A serine at the start of a helix was the landmark of this site on the D-alanyl carrier protein from Bacillota. In carrier proteins of this family, that serine bears the phosphopantetheine arm.

Target sequence: MDDIKQKVRSFLSKNKSTEQIKDDDDLFEKGFVDSLFSLQLIMYLEKEFRLRIKNKDINEDNFCSIDKIAETVTRLKKK

Starting antibody Fv: VH: QVQLQQSGAELMKPGASVKISCKATGYTSRSLVIAWVKQRPGHGLEWIGEIFIGNGKTNYNEKFKGKATFTADTSSNTAYMQLSSLTSEDSAVYYCARSEGLLGQFDYWGQGTTLTVSS VL: DIQMTQTTSSLSASLGDRVTISCRASQDIYPFLNWYQQKPDGTVKLLIYYADVLHSGVPSRFSGSGSGTDYSLTISNLEQEDIATYFCQQGFTKPRTFGGGTKLEIK

The two are predicted to dock like this:
Amino acid sequence: MDDIKQKVRSFLSKNKSTEQIKDDDDLFEKGFVDSLFSLQLIMYLEKEFRLRIKNKDINEDNFCSIDKIAETVTRLKKK
Amino acid sequence: QVQLQQSGAELMKPGASVKISCKATGYTSRSLVIAWVKQRPGHGLEWIGEIFIGNGKTNYNEKFKGKATFTADTSSNTAYMQLSSLTSEDSAVYYCARSEGLLGQFDYWGQGTTLTVSS
Amino acid sequence: DIQMTQTTSSLSASLGDRVTISCRASQDIYPFLNWYQQKPDGTVKLLIYYADVLHSGVPSRFSGSGSGTDYSLTISNLEQEDIATYFCQQGFTKPRTFGGGTKLEIK
Repeated sequence: MDDIKQKVRSFLSKNKSTEQIKDDDDLFEKGFVDSLFSLQLIMYLEKEFRLRIKNKDINEDNFCSIDKIAETVTRLKKK
Repeated sequence: QVQLQQSGAELMKPGASVKISCKATGYTSRSLVIAWVKQRPGHGLEWIGEIFIGNGKTNYNEKFKGKATFTADTSSNTAYMQLSSLTSEDSAVYYCARSEGLLGQFDYWGQGTTLTVSS
Repeated sequence: DIQMTQTTSSLSASLGDRVTISCRASQDIYPFLNWYQQKPDGTVKLLIYYADVLHSGVPSRFSGSGSGTDYSLTISNLEQEDIATYFCQQGFTKPRTFGGGTKLEIK
């Protein structure tokens, strides 16, 4: 869990301002992501964690924060 | 369930301004991004732009810059679109819709507001 | 801007038919493609998002497919309530853009 969050945070910092992002910050509420970033995030997660993220798994509830992304990655790895 | 309720139909004269409201009700745990969409009779749908109700951030379609202005009232979960310097080309049905930030779909729509601009 | 094209502007079919509505994007949209139904009274609802994911509460007779620039909406076992205009929309870039619509009529 903490390793997953650290990797996700590192990825986010490459594409974001210097503003600190809390683990529970809603990425969409503050305008941190757009569709190109969403695509890059999904591709990054699939490669980094050797996952298959199905279209039905791609929604705001699963990806709206660092916490939610980590929970989603953890769930999908157990499969 | 999220519902978007728009203000009623407007009949306006050329040169006037109008303000259309979009109030969100129901259960939501996430930020609300409201998009505005124009539909002219016999034309398709045009995205005017969007407002992030939580922080007031806006994105405008370049085509509508100077025509449309978005504001929001966070306490009432209400977005507003003001259309200025009205002409007959502004006669349309205007929808608000909740914009999903990850995939860019509009998952909830208001009922539409008909604007008629006539001399 | 990404242009969305629905080459069929109106379509006539019988109850129980299977119909397919096509949508083409002017560039790859990495299946950020959504489908909407607009009823004659003006009511608009999301049907399909991300090319093939059914929105909550939408009947399973609706399905989506496609990738790259070419996408389709399929309605199986056509019902009277399916009289509507169907729009595709790309969610990949801003401004968001819509196809011109396909009006479905029941003969």

Every structure and binding outcome here was computed, and none was measured in an experiment. Binder residues are labelled VH or VL and numbered sequentially along each chain, while unlabelled residues belong to the target.

At the start, CDR-H3 placed VH L102 among F28, I58 and F63, and two VH arginines paired with E60. The VL loops covered S35 and L39 on one side and N55, K56 and I58 on the other. Each variant was built on the running best and compared with it.

With VH L102->T, the predicted association with the target deteriorated sharply. The leucine had rested against F28, S38, I58, N59, E60 and F63, with a hydrogen bond from its backbone to S38. The variant could not be placed reliably on the target. Threonine is shorter and more polar, and probably could not fill this largely hydrophobic patch.

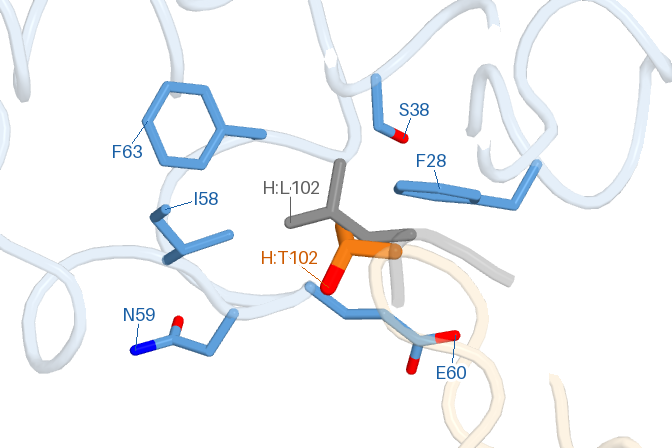
VH L102->T, with the old side chain in gray, the new one in orange, and target residues including F28, I58 and F63 in blue. In every panel, a dashed line is a polar contact in that particular model; the text counts only contacts that most of the models share.

Binding-wise, the variant with VH R30->L and VL Y30->V was predicted to be badly impaired. In CDR-H1, the arginine had formed salt bridges with E60 and D61, while the CDR-L1 tyrosine had leaned on L39. Leucine has no charge and valine has less reach, but no trustworthy pose emerged, and neither swap could be blamed alone.

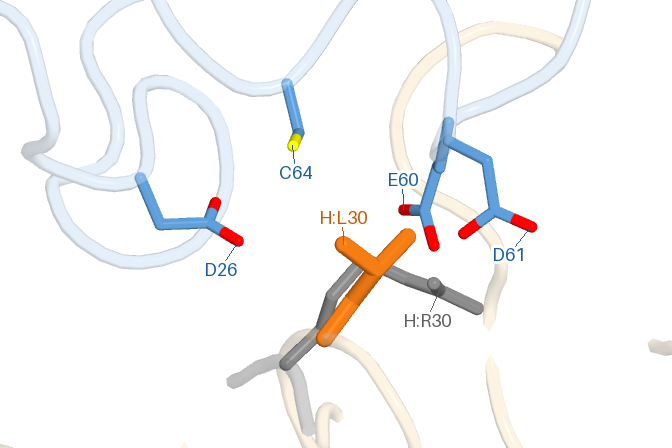
VH R30->L beside target D26, E60, D61 and C64.

With VH R98->L, the modelled binder appeared to bind far less tightly. This arginine at the base of CDR-H3 had made a salt bridge with E60, and without it the binding mode became uncertain. Losing the charge may have mattered, or the arginine may have helped shape the loop.

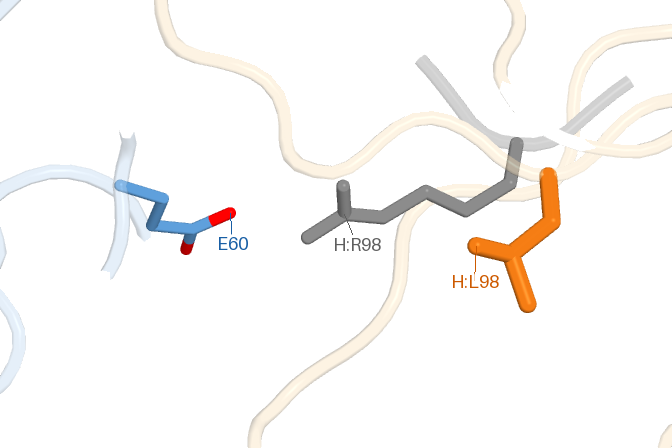
VH R98->L beside target E60.

My guess from the prediction was that VH G101->I weakened binding. The isoleucine kept this CDR-H3 position's backbone hydrogen bond to E60 and added contact with F28. Elsewhere, VL F92 gained a backbone hydrogen bond to S35, but VH F52 left G31. A rigid, beta-branched side chain may have strained the loop more than the new packing repaid.

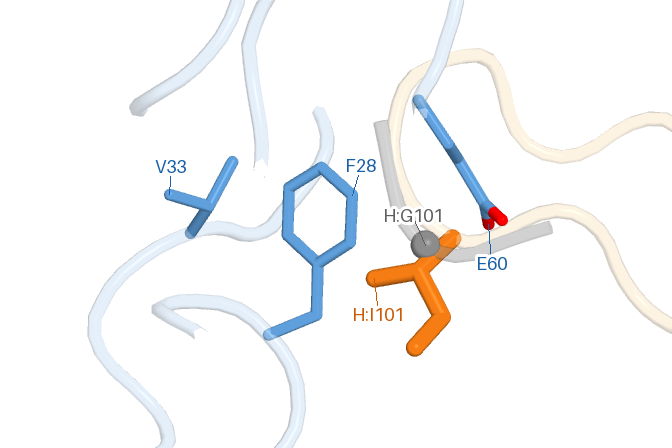
VH G101->I among target F28, V33 and E60.

Computed scoring of VH K57->Y with VL Y50->S placed the pair far below the running best. The CDR-H2 lysine had only grazed G31, whereas the CDR-L2 tyrosine had lain against N55 and I58. Removing that broad ring seemed the likelier cause, although there was neither a dependable pose nor a single swap to confirm it.

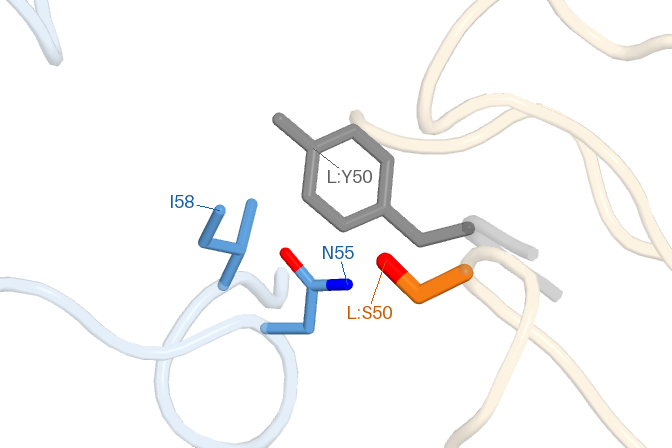
VL Y50->S beside target N55 and I58.

With VH E100->M and VH G101->Q, the predicted association improved, and this variant became the running best. The glutamate had hydrogen-bonded to the backbone of E60 while bringing two negative charges together. Methionine kept the packing there, presumably without the repulsion. The glutamine reached F28 and preserved the backbone bond to E60.

VH R30 also gained a salt bridge to D26 and contact with F28, and the VH L102 backbone bonded to E60, while VH R98 lost its salt bridge. The credit belonged to the pair of swaps.

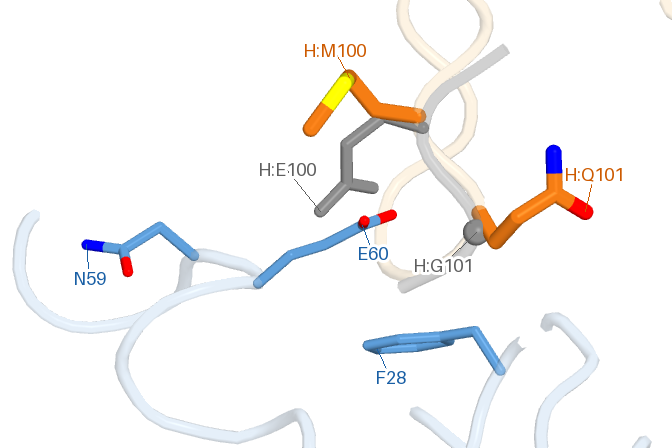
VH E100->M and VH G101->Q with target F28, N59 and E60.

With VL F32->G and VL V53->T, the binder was expected to bind much less tightly. The CDR-L1 phenylalanine had covered S35, S38 and L39, where glycine made no lasting contact, and VL Y30 lost L39 too. In CDR-L2, threonine gained a hydrogen bond to N55 but gave up K56. New VH contacts with D61 and E29 apparently could not make up for the lost packing.

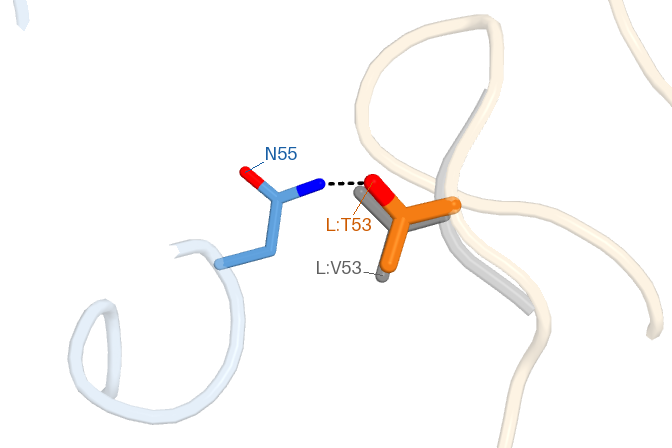
VL V53->T beside target N55, with the old binder laid onto the new pose.

My guess from the model was that VH S29->Y, VH Q101->G, VL F32->K and VL T93->S together weakened binding greatly. The tyrosine hydrogen-bonded to D61, and the lysine to S35 and S38 while still touching L39. However, glycine gave up F28, VL S93 lost a faint contact with S35, and VH R30 lost its hold on F28, E60 and C64. Added hydrogen bonds seemed a poor trade for these losses.

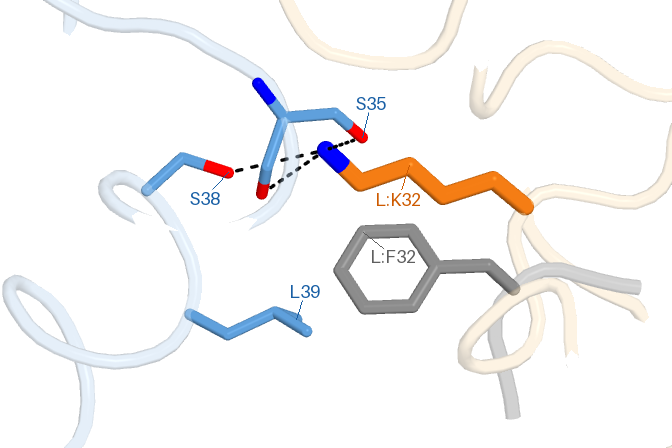
VL F32->K beside target S35, S38 and L39.

Computed scoring of VH R30->T placed it below the running best. The arginine had formed salt bridges with D26 and E60 and lain along F28 and C64. Threonine, short and neutral, held none of these, and a new hydrogen bond from VH S31 to D26 was apparently too little compensation.

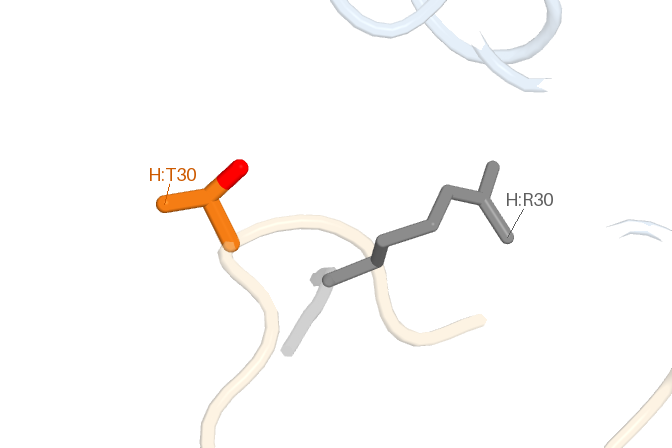
VH R30->T, with the old binder laid onto the new pose and no target residue near enough to draw.

With VH F52->L, the modelled association improved, and the swap was carried forward. In the preceding running best, this CDR-H2 phenylalanine had merely brushed F28. Leucine settled against the target loop at K30, G31 and F32, suggesting that a smaller, more pliable hydrophobic side chain fitted it better than a flat ring.

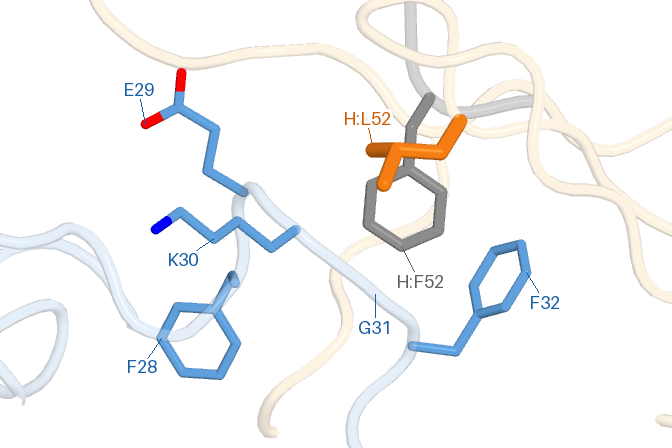
VH F52->L along the target stretch from F28 to F32.

Binding-wise, the VH I51->K variant was predicted to be impaired. The CDR-H2 isoleucine had scarcely reached the target's F32, and lysine found no stable partner, although VH S31 gained a hydrogen bond to E29. The contacts did not explain the drop. Perhaps the isoleucine supported the loop from within.

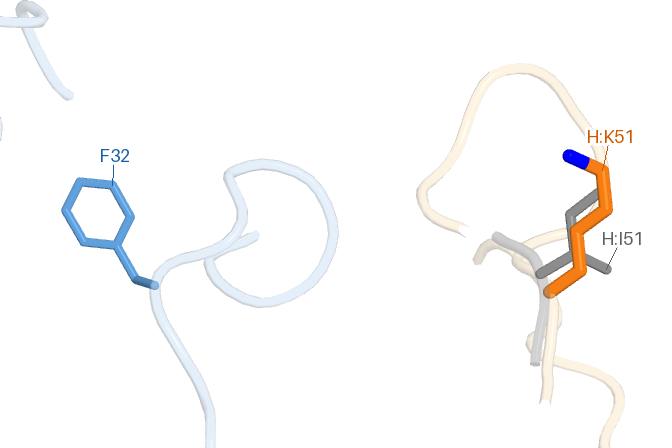
VH I51->K near target F32.

With VL K94->R, the modelled binder appeared to bind about as tightly, and the running best stood. The CDR-L3 lysine had skimmed the target's F32 and V33. Arginine hydrogen-bonded to the V33 backbone, and VH Q101 also gained packing on V33. An exposed hydrogen bond competes with water, which may be why it added so little.

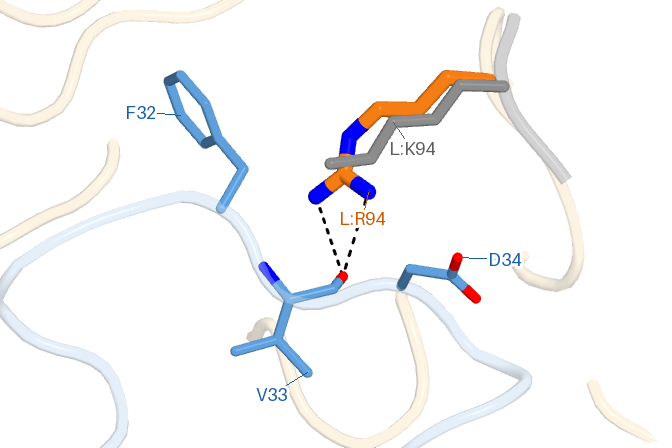
VL K94->R beside target F32, V33 and D34.

My guess from the computation was that VH S31->Y with VH E50->Y weakened binding severely. In CDR-H1, tyrosine turned a glancing contact with E29 into packing across D26, F28 and E29. In CDR-H2, the glutamate's contact with the target's F32 vanished. This exchange hardly accounted for so large a fall, though two bulky rings may have crowded the loops.

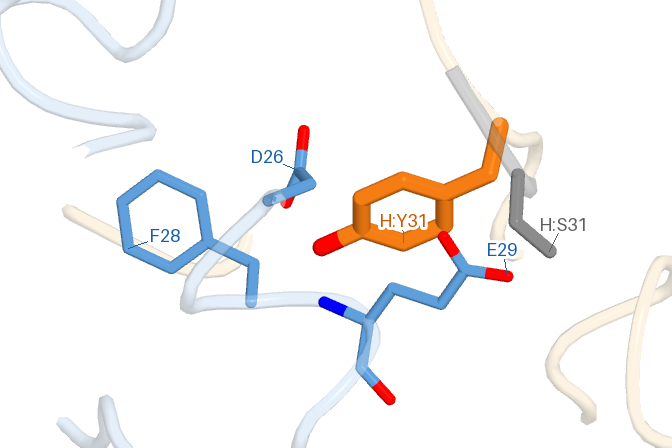
VH S31->Y beside target D26, F28 and E29.

Computed scoring of VH L52->Y, VH Q101->L, VH L102->W and VL Y50->H placed the combination far below the running best. Tyrosine lost the packing on K30, G31 and F32, and leucine lost glutamine's hydrogen bonds to the F28 and V33 backbones. Tryptophan reached V33 and L41 but left I58, N59 and E60, while histidine added bonds to the N55 and I58 backbones.

The whole binder shifted, taking VL Y30 off L39 and VL F32 off S35 and S38. An oversized tryptophan was a plausible cause, but it was never tested alone.

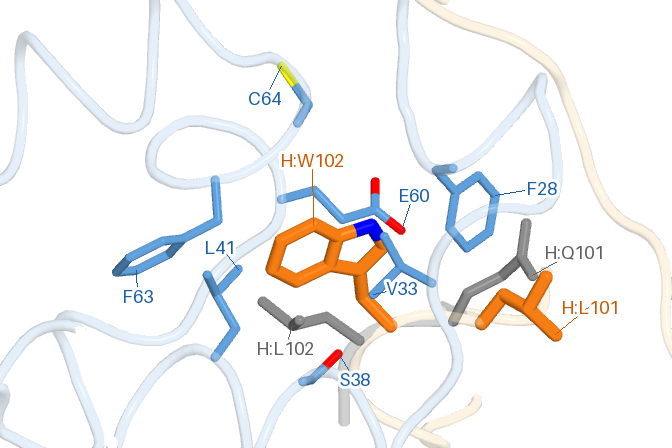
VH L102->W and VH Q101->L among target residues including F28, V33, S38, L41 and F63.

With VH R30->P, VH S31->G, VH M100->S and VL F92->L, the predicted association improved, and all four swaps entered the running best. Proline exchanged the arginine's salt bridges for packing on D26 and E29. Glycine only brushed F28 and E29, and serine retained little of methionine's contact with E60. In CDR-L3, leucine moved the contact from S35 to the hydrophobic L36 and L39.

VH R98 regained its salt bridge to E60, perhaps because serine left room, while the backbones of VH Q101 and VH L102 released E60. S35 gained hydrogen bonds from VL R96 and the VH Q101 backbone. No single swap could be credited, but the arginine at VH position 30 was evidently replaceable in this setting.

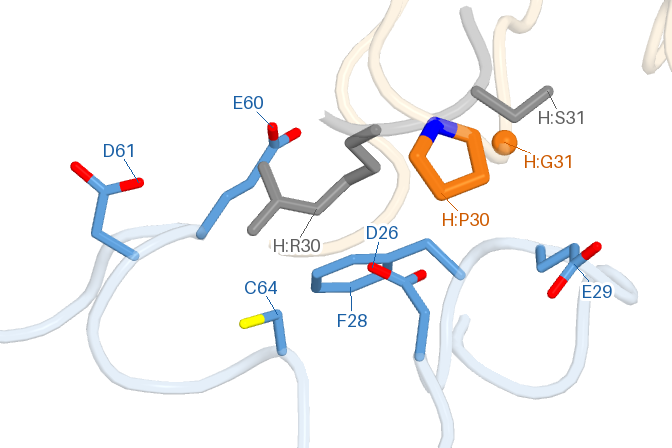
VH R30->P and VH S31->G with target residues including D26, E29, E60 and D61.

Binding-wise, the variant with VL K94->R and VL R96->Y was predicted to be heavily impaired. The new arginine formed a salt bridge with D34, where lysine had made no steady contact. Tyrosine lost the hydrogen bond from VL R96 to S35, although the VH G104 backbone gained one. Since VL K94->R alone had been neutral in an earlier background, suspicion fell on the tyrosine.

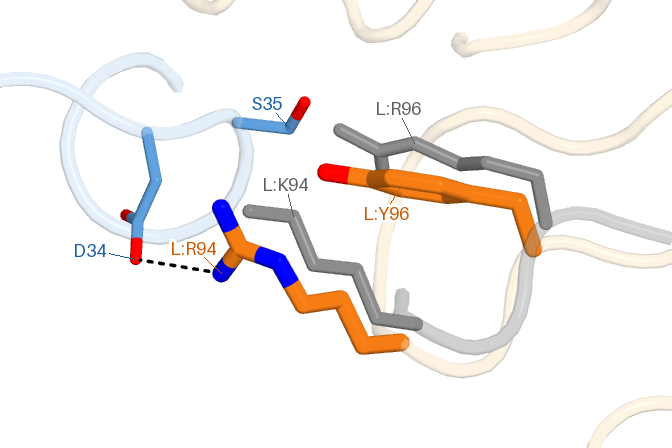
VL K94->R and VL R96->Y beside target D34 and S35.

With VH Q101->P and VH Q105->S, the binder was expected to bind less tightly. Proline kept the F28 packing and the backbone bond with S35, but lacked glutamine's hydrogen bond to the F28 backbone. Neither residue at VH position 105 engaged the target steadily. VH R98 lost E60 and VH L103 lost I58, which suggested a subtly reshaped CDR-H3.

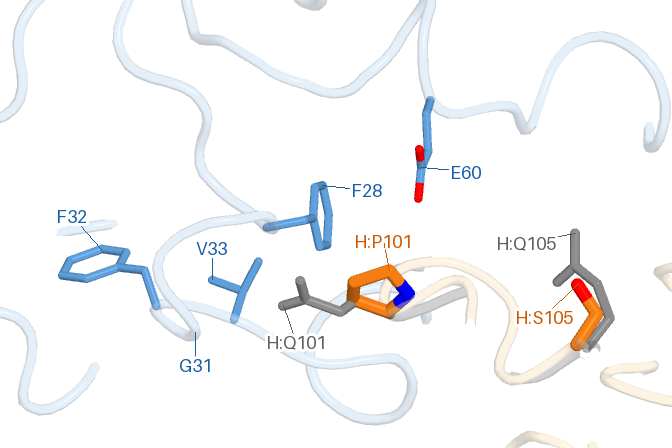
VH Q101->P and VH Q105->S with target residues including F28, V33 and E60.

The overall best design carried VH R30->P, VH S31->G, VH F52->L, VH E100->S, VH G101->Q and VL F92->L. Its predicted binding was far better than that of the starting design, and its interface was modelled with confidence.

Final sequence: VH: QVQLQQSGAELMKPGASVKISCKATGYTSPGLVIAWVKQRPGHGLEWIGEILIGNGKTNYNEKFKGKATFTADTSSNTAYMQLSSLTSEDSAVYYCARSSQLLGQFDYWGQGTTLTVSS VL: DIQMTQTTSSLSASLGDRVTISCRASQDIYPFLNWYQQKPDGTVKLLIYYADVLHSGVPSRFSGSGSGTDYSLTISNLEQEDIATYFCQQGLTKPRTFGGGTKLEIK

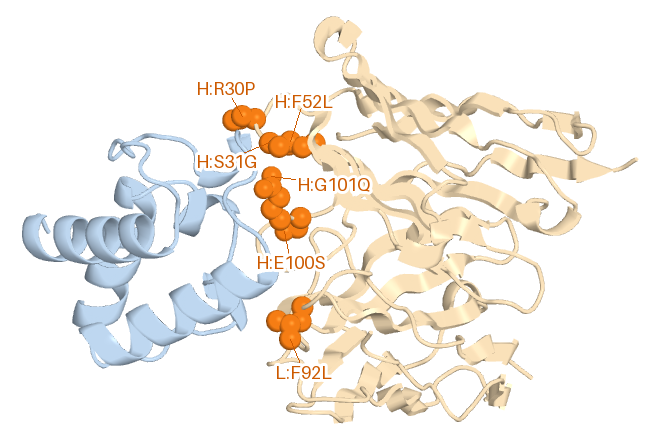
The whole final complex, with the target pale blue, the binder pale orange and side chains that differ from the start as orange spheres.

The predictions favored a hydrophobic center, with leucine at VH 102 against F28, I58 and F63, and glutamine at VH 101 offering F28 both packing and a hydrogen bond. Near E60 they favored arginine at VH 98 and an uncharged residue at VH 100, and along the K30 loop, leucine at VH 52. The best design kept aromatic rings at VL 30 and VL 32 over L39 and at VL 50 over N55 and I58. It also set leucine at VL 92 against L36 and L39, and gave S35 hydrogen-bond partners, including VL R96.

The predictions disfavored threonine at VH 102 or VH 30, leucine at VH 98, isoleucine at VH 101 and lysine at VH 51. Less certainly, because those swaps came in groups, they also argued against stripping the VL 30, 32 and 50 rings, replacing VL R96, or crowding the VH loops with new aromatic side chains.